Fitting a minibinder to a restriction endonuclease

The site on this restriction endonuclease, from the Terrabacteria group, poses a problem of mixed chemistry. Its helices present aromatic and aliphatic side chains, which favor burial, close to arginines, lysines and glutamines, which need water or polar partners. A 69-residue binder must accommodate both kinds with two helices and the loop between them.

Target sequence, possibly one domain of the enzyme: MKGDQFEHFLAGLMRAKGYDVELTPYVGDYGADLVLKERGKKIVVQAKRYQSSVGVKAVQEIIPAMNVYGADEAWVVTNSYFTKQALTLAKANRVKMVDRPLLKKWVQSVQSK

Starting binder: EEEEEEESEEEILEDAISKILNLLNAFIIMLRIYKKNGINPKIFKEFALEIFSDILKDIIKEAKEKLAQ

Predicted starting complex, target first:
Amino acid sequence: MKGDQFEHFLAGLMRAKGYDVELTPYVGDYGADLVLKERGKKIVVQAKRYQSSVGVKAVQEIIPAMNVYGADEAWVVTNSYFTKQALTLAKANRVKMVDRPLLKKWVQSVQSK
Amino acid sequence: EEEEEEESEEEILEDAISKILNLLNAFIIMLRIYKKNGINPKIFKEFALEIFSDILKDIIKEAKEKLAQ
Repeated sequence: MKGDQFEHFLAGLMRAKGYDVELTPYVGDYGADLVLKERGKKIVVQAKRYQSSVGVKAVQEIIPAMNVYGADEAWVVTNSYFTKQALTLAKANRVKMVDRPLLKKWVQSVQSK
Repeated sequence: EEEEEEESEEEILEDAISKILNLLNAFIIMLRIYKKNGINPKIFKEFALEIFSDILKDIIKEAKEKLAQ
């Protein structure tokens, strides 16, 4: 339930930053919460609202989601922090990791057209 | 003779005010997008206001630290 709030927040933020955003309403264990589109590029996103650090499981889940959605990029976004192990796995698999400090910078970067 | 530029209290305050105004603009844009997409304000309130407040606190803290130097 609380994850729905973060997913909706993130959808609004990414729309404000110029992305076309779809929330993934069905859950077939495909590992993505949002699909972003910008100029033909497709990005799958997993959104993790959590009070403690986000581990490798989030990274492991988003990698196959790229194939299911035909995505060019995979991101994991959290309002918290990542473990060192999660960051290492993400680097090895070219998964973009967005922690709370970067998320705050993204909010500050929202501009009118 | 050339002049050296130093951070003044006025420059520190102007920078903080600019950041706060930009943050407010970002919040307004996001509210309009949430309204356009039919999102329940209660869903928005718990998280979006929390992160907005946190960013505002960061801006104020940075300004206070610069003024204390």

All structures and effects on binding described here are computed, not measured. Each round mutates the parent, the best design so far, and is compared with it. Mutations always refer to the binder.

Round 1. What follows from Y34L/D58P, one mutation in each helix?

Prediction: The variant ranks far lower, with no reliable bound structure. In the parent, Tyr34 hydrogen-bonds to the backbone of target Phe9 and lies against Gly12, while Asp58 pairs with target Lys104. Leucine has no hydroxyl, and proline is uncharged and disrupts helices, so either could be responsible.

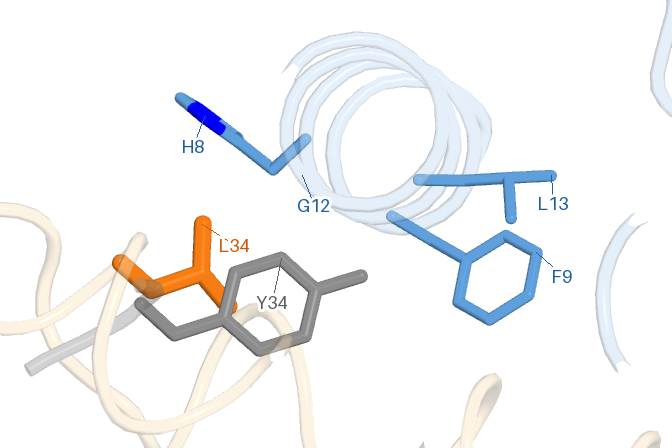
Y34L near target Phe9 and Gly12, with the old side chain gray, the new one orange and target residues blue. Dashes in these pictures mark polar contacts in a single prediction; the text counts only contacts that most of the models share.

Round 2. How does A26Y/I33D in helix 1, with I43E in the loop, compare?

Prediction: Binding is expected to stay about level, and the parent is kept. Tyr26 extends alanine's contact with target Val110 to Leu13 and Val107. Asp33 trades packing against target Arg15 and Ala16 for a salt bridge to Arg15, and Glu43 hydrogen-bonds to target His8 where isoleucine only packed. Binder Ile29 and Tyr34 lose some packing, so gains and losses may cancel.

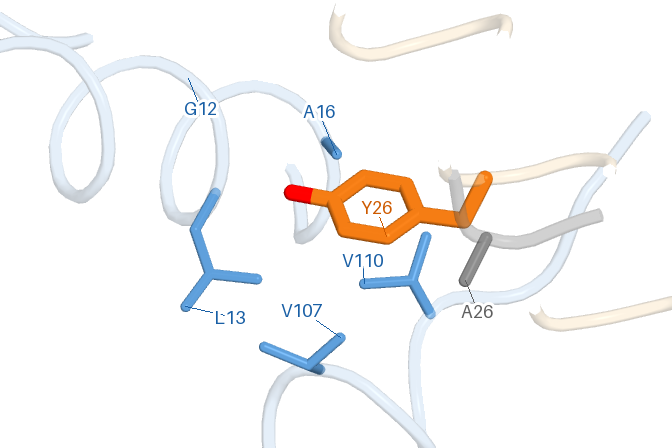
A26Y beside target Leu13, Val107 and Val110.

Round 3. What does E50Y/I51A do in helix 2?

Prediction: It ranks far below the parent, and the complex cannot be modelled with confidence. Glu50 formed a salt bridge with target Arg100, and Ile51 nestled among target Phe9, Leu103 and Lys104. Losing a charge and shrinking a hydrophobic side chain are both plausible causes.

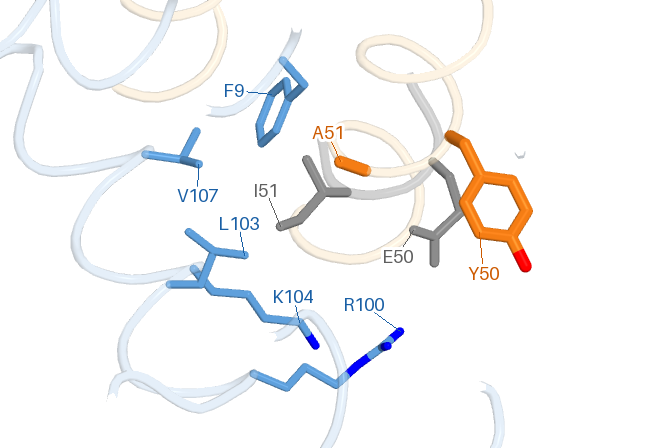
I51A and E50Y near target Phe9, Arg100, Leu103 and Lys104.

Round 4. What is the effect of I43L in the loop with A48R/I55V in helix 2?

Prediction: Predicted binding is weaker. Leu43 exchanges packing on target Gln5 and His8 for a backbone hydrogen bond to Gln5, and Arg48 touches target Phe9 as alanine did. Val55, one carbon shorter, no longer reaches target Val107, while binder Ile51 loses target Leu103 and Lys104. Helix 2 appears less snugly seated.

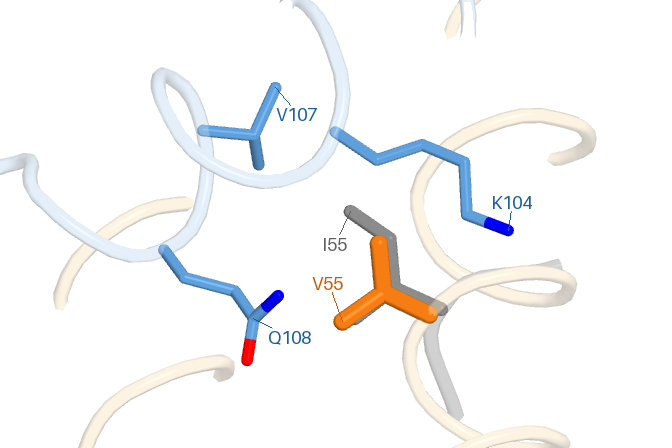
I55V facing target Lys104, Val107 and Gln108.

Round 5. How does the binder respond to I43H in the loop and I51R in helix 2?

Prediction: Its rank falls steeply, and no dependable complex emerges. Histidine replaces a nonpolar contact with target Gln5 and His8. Arginine brings positive charge to the hydrophobic patch at target Phe9 and Leu103, close to Lys104. That seems the harsher mismatch, though the pair is not separated.

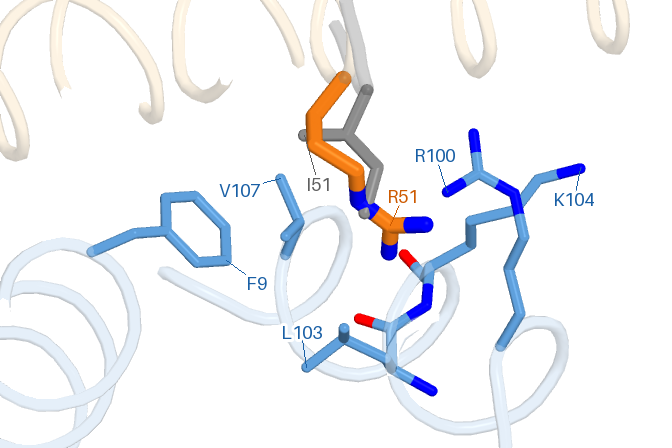
I51R, laid onto the parent's pose, among target Phe9, Arg100, Leu103 and Lys104.

Round 6. What comes of K42S/E46Y, in the loop and early helix 2?

Prediction: The rank is essentially unchanged, so the parent stays. Lys42 and Glu46 only graze target Gln5, and neither replacement finds a lasting partner. Binder Ile43 and Ile51 shed some packing without evident cost. The two mutated side chains seem to contribute little in this parent.

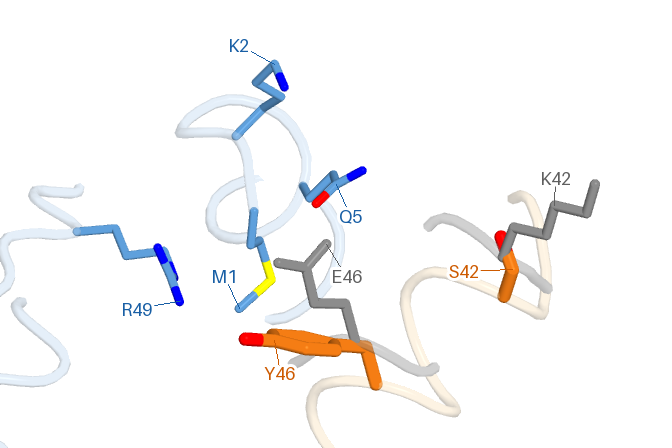
E46Y and K42S near target Lys2, Gln5 and Arg49.

Round 7. Where does F47N/I51Y, in helix 2, rank?

Prediction: It ranks lower. Phe47 lay against target Phe6, Phe9, Arg49 and Asn79; asparagine retains only Phe9 of these, though it adds packing and a backbone hydrogen bond at target Gln5. Tyr51 keeps isoleucine's partners and hydrogen-bonds to target Arg100. The new polar bonds apparently fail to repay the altered packing.

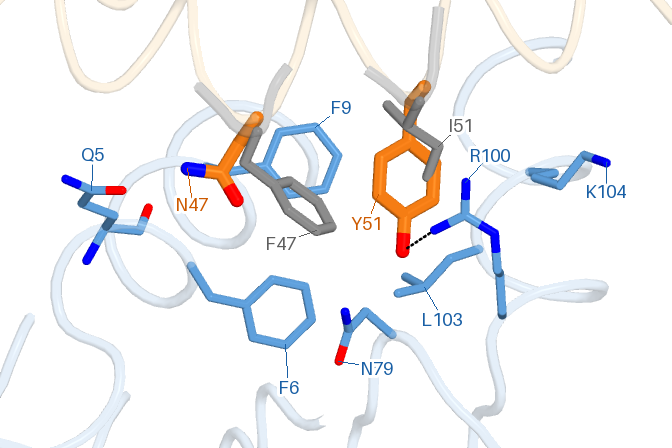
I51Y and F47N near target Gln5, Phe6, Phe9 and Arg100.

Round 8. What happens with E6G near the N-terminus, I29L in helix 1 and F47P in helix 2?

Prediction: The set is predicted to diminish binding. Position 6 is off the interface before and after. Leu29 abandons target Val110, Gln111 and Ser112 for Ala16. Pro47 keeps target Phe6 and Phe9 and gains Gln5, but loses Arg49 and Asn79. Either rearrangement could account for the decline.

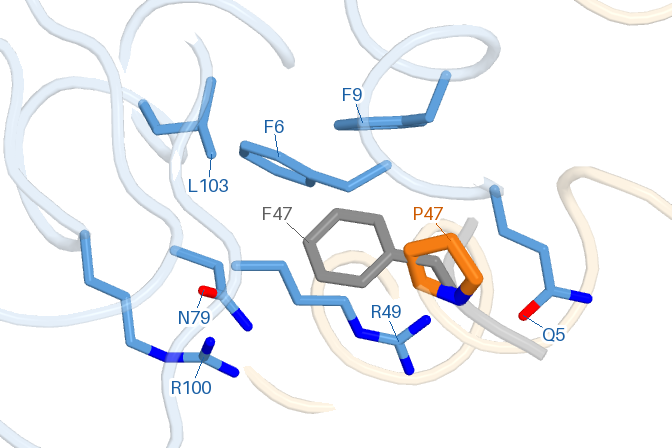
F47P near target Gln5, Phe6, Phe9 and Arg49.

Round 9. How does L23K/D58Q, one mutation per helix, fare?

Prediction: It ranks much lower, and its placement on the target is uncertain. Leu23 only brushed target Val107, but lysine puts a charge beside that nonpolar residue. Neutral Gln58 cannot reproduce aspartate's salt bridge to target Lys104. As in round 1, Asp58 is lost, again with a second mutation clouding the cause.

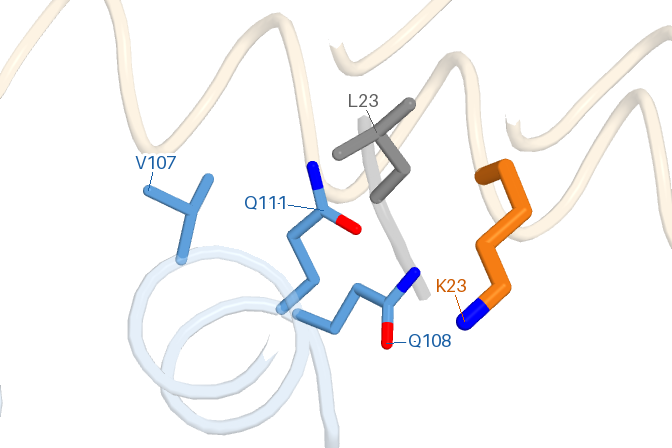
L23K near target Val107, Gln108 and Gln111.

Round 10. What does I29H/I39-side helix 1 chemistry become under I29H/Y34R?

Prediction: Modelled binding is much weaker. His29 leaves target Val110, Gln111 and Ser112 for Ala16, as leucine did. Arg34 makes no persistent contact, forfeiting the bond to target Phe9's backbone and the fit against Gly12. Glycine leaves the helix backbone exposed, which probably suits a flat ring better than a flexible, charged chain.

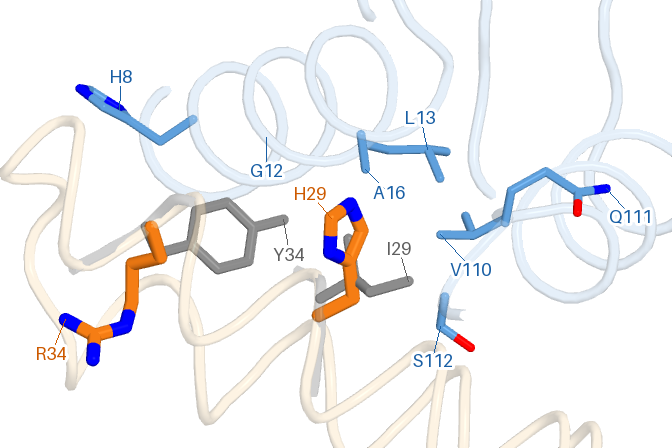
I29H and Y34R near target Gly12, Ala16 and Val110.

Round 11. What results from I29Y in helix 1, I39N in the loop and I55F in helix 2?

Prediction: The design drops far down the ranking. Tyr29 keeps target Val110 but exchanges Gln111 and Ser112 for Ala16, and Asn39 gives up target His8. Phe55 moves from target Val107 and Gln108 toward Arg100 and Leu103. The whole binder shifts and its Tyr34 loses the hydrogen bond, suggesting that the larger rings do not fit the original arrangement.

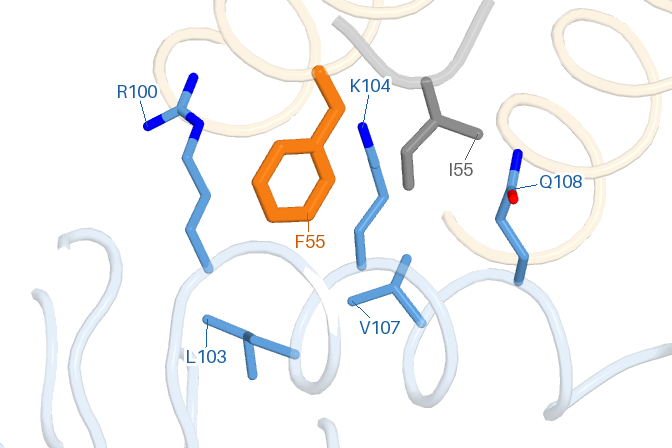
I55F near target Arg100, Leu103, Lys104 and Val107.

Round 12. How does I33W/Y34N, at adjacent helix 1 positions, perform?

Prediction: The parent ranks higher and is retained. Trp33 covers the same target residues as isoleucine, Arg15 and Ala16. Asn34 merely skims target His8 and Gly12, presumably too short to replace tyrosine's bond to Phe9. Binder Ile51 also loses target Leu103 and Lys104.

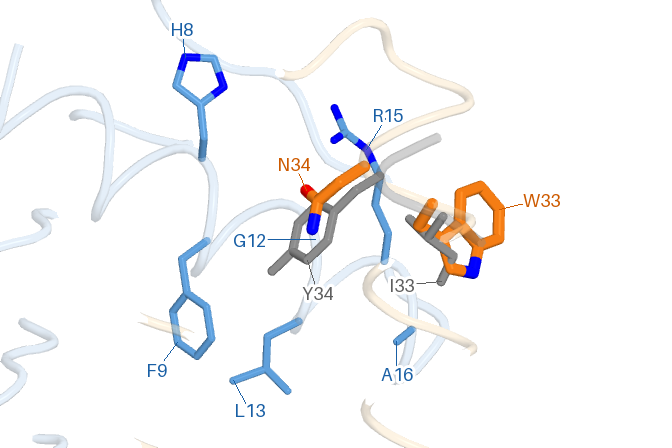
Y34N and I33W near target Gly12, Arg15 and Ala16.

Round 13. What does K42E/I43Y/F44Y do in the loop?

Prediction: It is predicted to boost binding, and all three mutations pass into the new parent. Tyr43 rests on target His8, giving up isoleucine's contact with Gln5, and Tyr44 lightly touches target Gln5 and Phe9 where phenylalanine had no stable contact. Binder Glu42, Glu46 and Phe47 all gain backbone hydrogen bonds to target Gln5. The loop may now present the start of helix 2 better, but no single mutation can be credited.

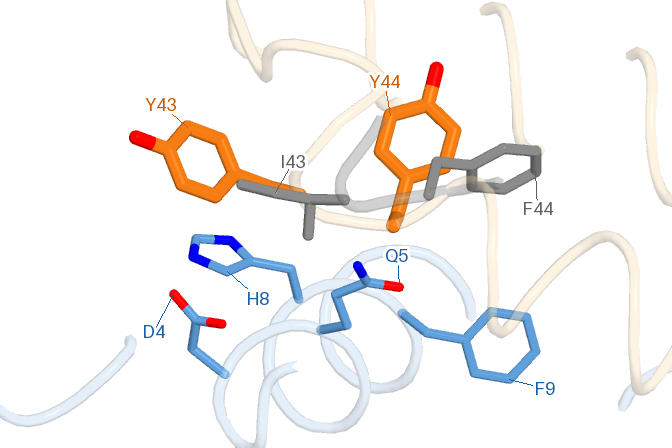
I43Y and F44Y beside target Gln5, His8 and Phe9.

Round 14. What is the effect of I39M/Y43V in the loop with F47Y in helix 2?

Prediction: This combination ranks lower. Met39 firms up a faint contact with target His8, but Val43 scarcely reaches the ring that tyrosine covered. Tyr47 keeps target Phe6 and Phe9 and swaps Asn79 for Arg49. Both it and binder Glu46 lose a hydrogen bond to target Gln5, consistent with those bonds mattering.

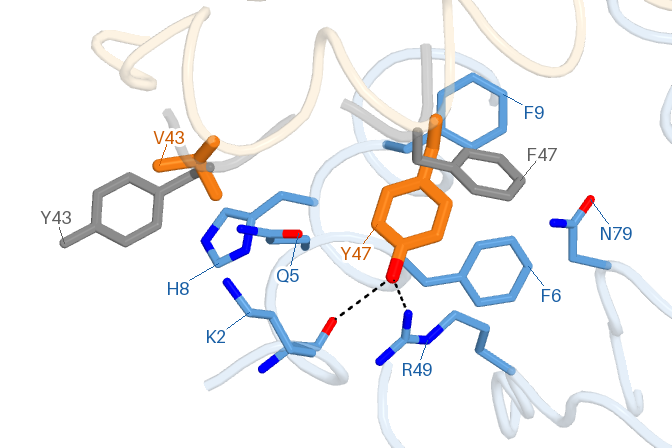
F47Y and Y43V near target Gln5, Phe6, His8 and Phe9.

Round 15. What follows from K45R/F47L/D54V along helix 2?

Prediction: Binding is expected to weaken greatly. Arg45 loses lysine's slight touch on target Gln5, Leu47 retains only target Phe9, and the backbone bonds from binder residues 42, 46 and 47 to Gln5 disappear. Val54 cannot replace aspartate's salt bridges to target Arg100 and Lys104. Helix 2 thus seems loosened in two places.

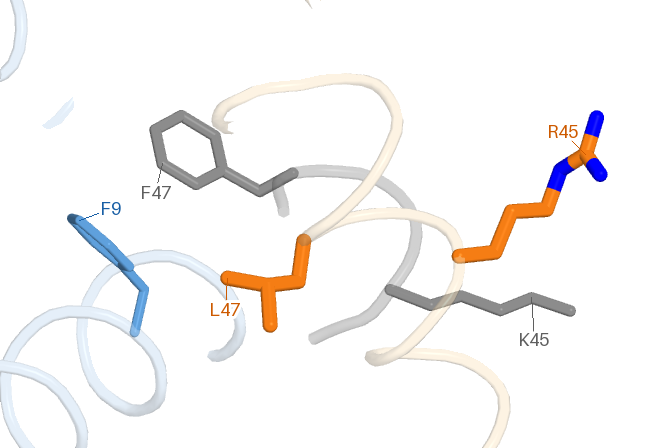
F47L and K45R near target Phe9, with the parent laid onto the new pose.

Round 16. How does Y34Q in helix 1 with A48W/E50K in helix 2 compare?

Prediction: Computed binding is weaker. Gln34 stays against target Gly12 but bonds to the backbone of His8 instead of Phe9. Trp48 gains no partner beyond alanine's, target Phe9. Lys50 loses glutamate's salt bridge to target Arg100, and binder Asp54 loses its own to target Lys104. Reversing a charge beside this basic patch is probably unfavorable.

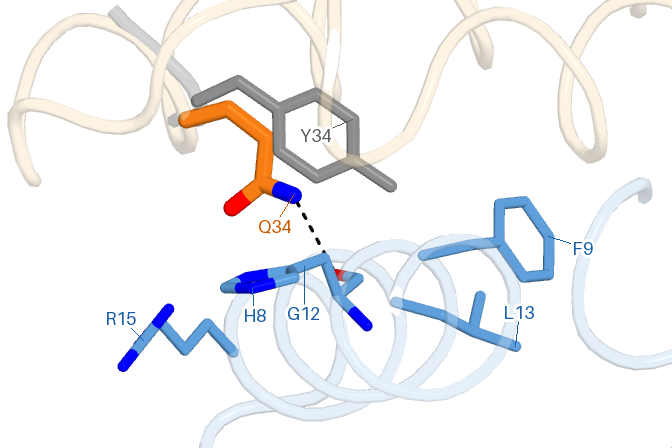
Y34Q near target His8, Phe9 and Gly12.

Round 17. What comes of A16M in helix 1 and F47P in helix 2?

Prediction: The variant ranks higher and becomes the parent, carrying both mutations. Binder position 16 makes no lasting target contact either way. Pro47 gives up Phe47's backbone bond to target Gln5 and its contact with Asn79, but fits against Gln5, Phe6, Phe9 and Arg49. Binder Lys45 gains a backbone bond to Gln5, Tyr44 settles onto Phe9, and Asn22 bonds to target Gln108's backbone, although Ile51 loses some packing.

Proline is often tolerated in a helix's first turn and may stiffen this junction. Round 8 had the same proline with a different loop and companion mutations, so any benefit may depend on context, and Met16 could contribute indirectly.

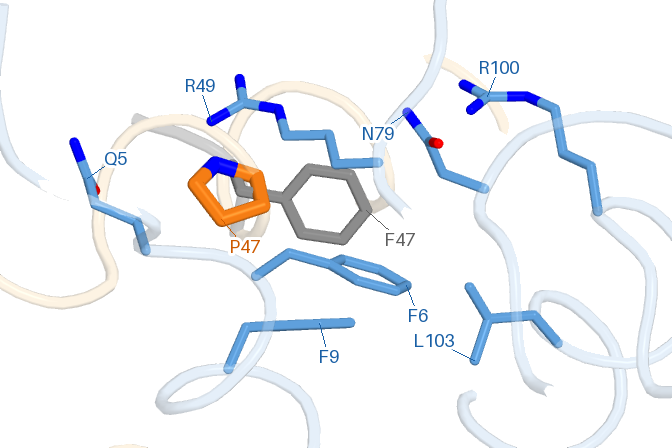
F47P beside target Gln5, Phe6, Phe9 and Arg49.

Round 18. What happens with M30F in helix 1 and I55V/E62R in helix 2?

Prediction: The design ranks far lower. Met30 lay against target Phe9 and Leu13; phenylalanine leaves Phe9 and spreads over Gly12, Leu13, Val107 and Val110. Val55 again falls short of target Val107, and position 62 remains off the interface. Binder Lys45 and Glu46 lose their backbone bonds to target Gln5, so the bulkier ring may be displacing the junction.

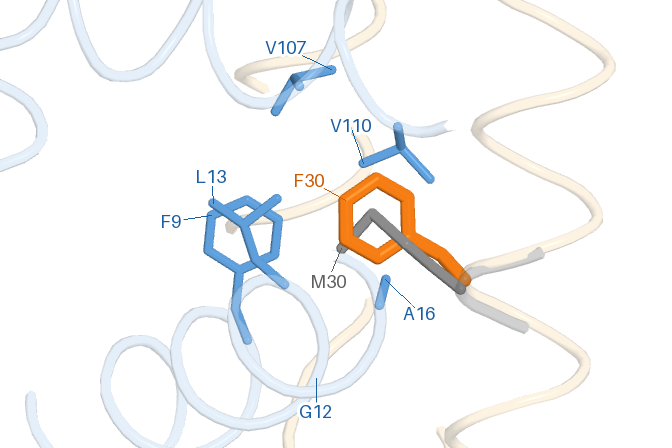
M30F near target Gly12, Leu13, Val107 and Val110.

Round 19. Where does M30F in helix 1 with A48M/I55V in helix 2 stand?

Prediction: It ranks below the parent. Phe30 keeps target Phe9 and Leu13 and adds Val110, while Met48 touches Phe9 as alanine did. Val55 loses target Val107, and binder Pro47 loses target Arg49. The backbone bonds to Gln5 survive, which may explain the smaller decline than in round 18.

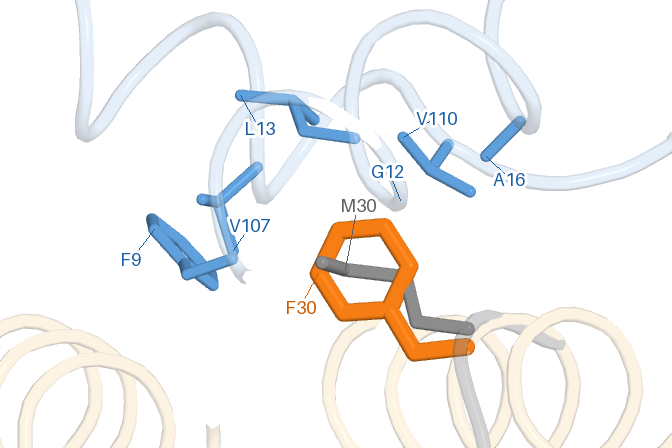
M30F near target Phe9, Leu13 and Val110.

The best design overall comes from round 17 and carries A16M/K42E/I43Y/F44Y/F47P. It ranks far above the start, and its interface is predicted with confidence.

Final binder: EEEEEEESEEEILEDMISKILNLLNAFIIMLRIYKKNGINPEYYKEPALEIFSDILKDIIKEAKEKLAQ

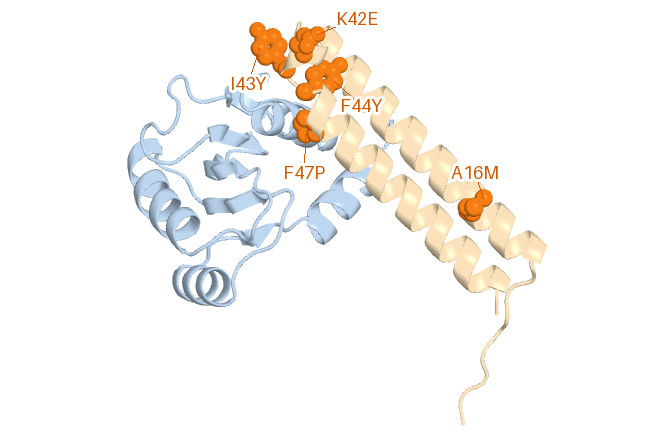
The final complex, with the target pale blue, the binder pale orange and side chains that differ from the start as orange spheres.

The predictions favor a close-fitting hydrophobic center around target Phe9, supplied by binder Met30, Pro47, Ala48 and Ile51. In helix 1, they favor Tyr34, with a ring for target Gly12 and a hydroxyl for the Phe9 backbone, and Ile29 against target residues 110 to 112. At the loop, they favor tyrosines at 43 and 44 beside target His8 and Phe9, and a start to helix 2 that offers backbone hydrogen bonds to target Gln5. Farther along, they favor Ile55 reaching target Val107, with acidic Asp54 and Asp58 facing the target's Arg100 and Lys104 patch.

Because mutations came in groups, the cautions are inferences. The predictions argue against replacing Tyr34 or Ile29, shrinking or charging Ile51, resizing Ile55, and removing the acids at 50, 54 or 58. Extra bulk at 30 or 48 brings no evident gain in the combinations tried, and a new contact appears to be worth little if it unseats the existing ones.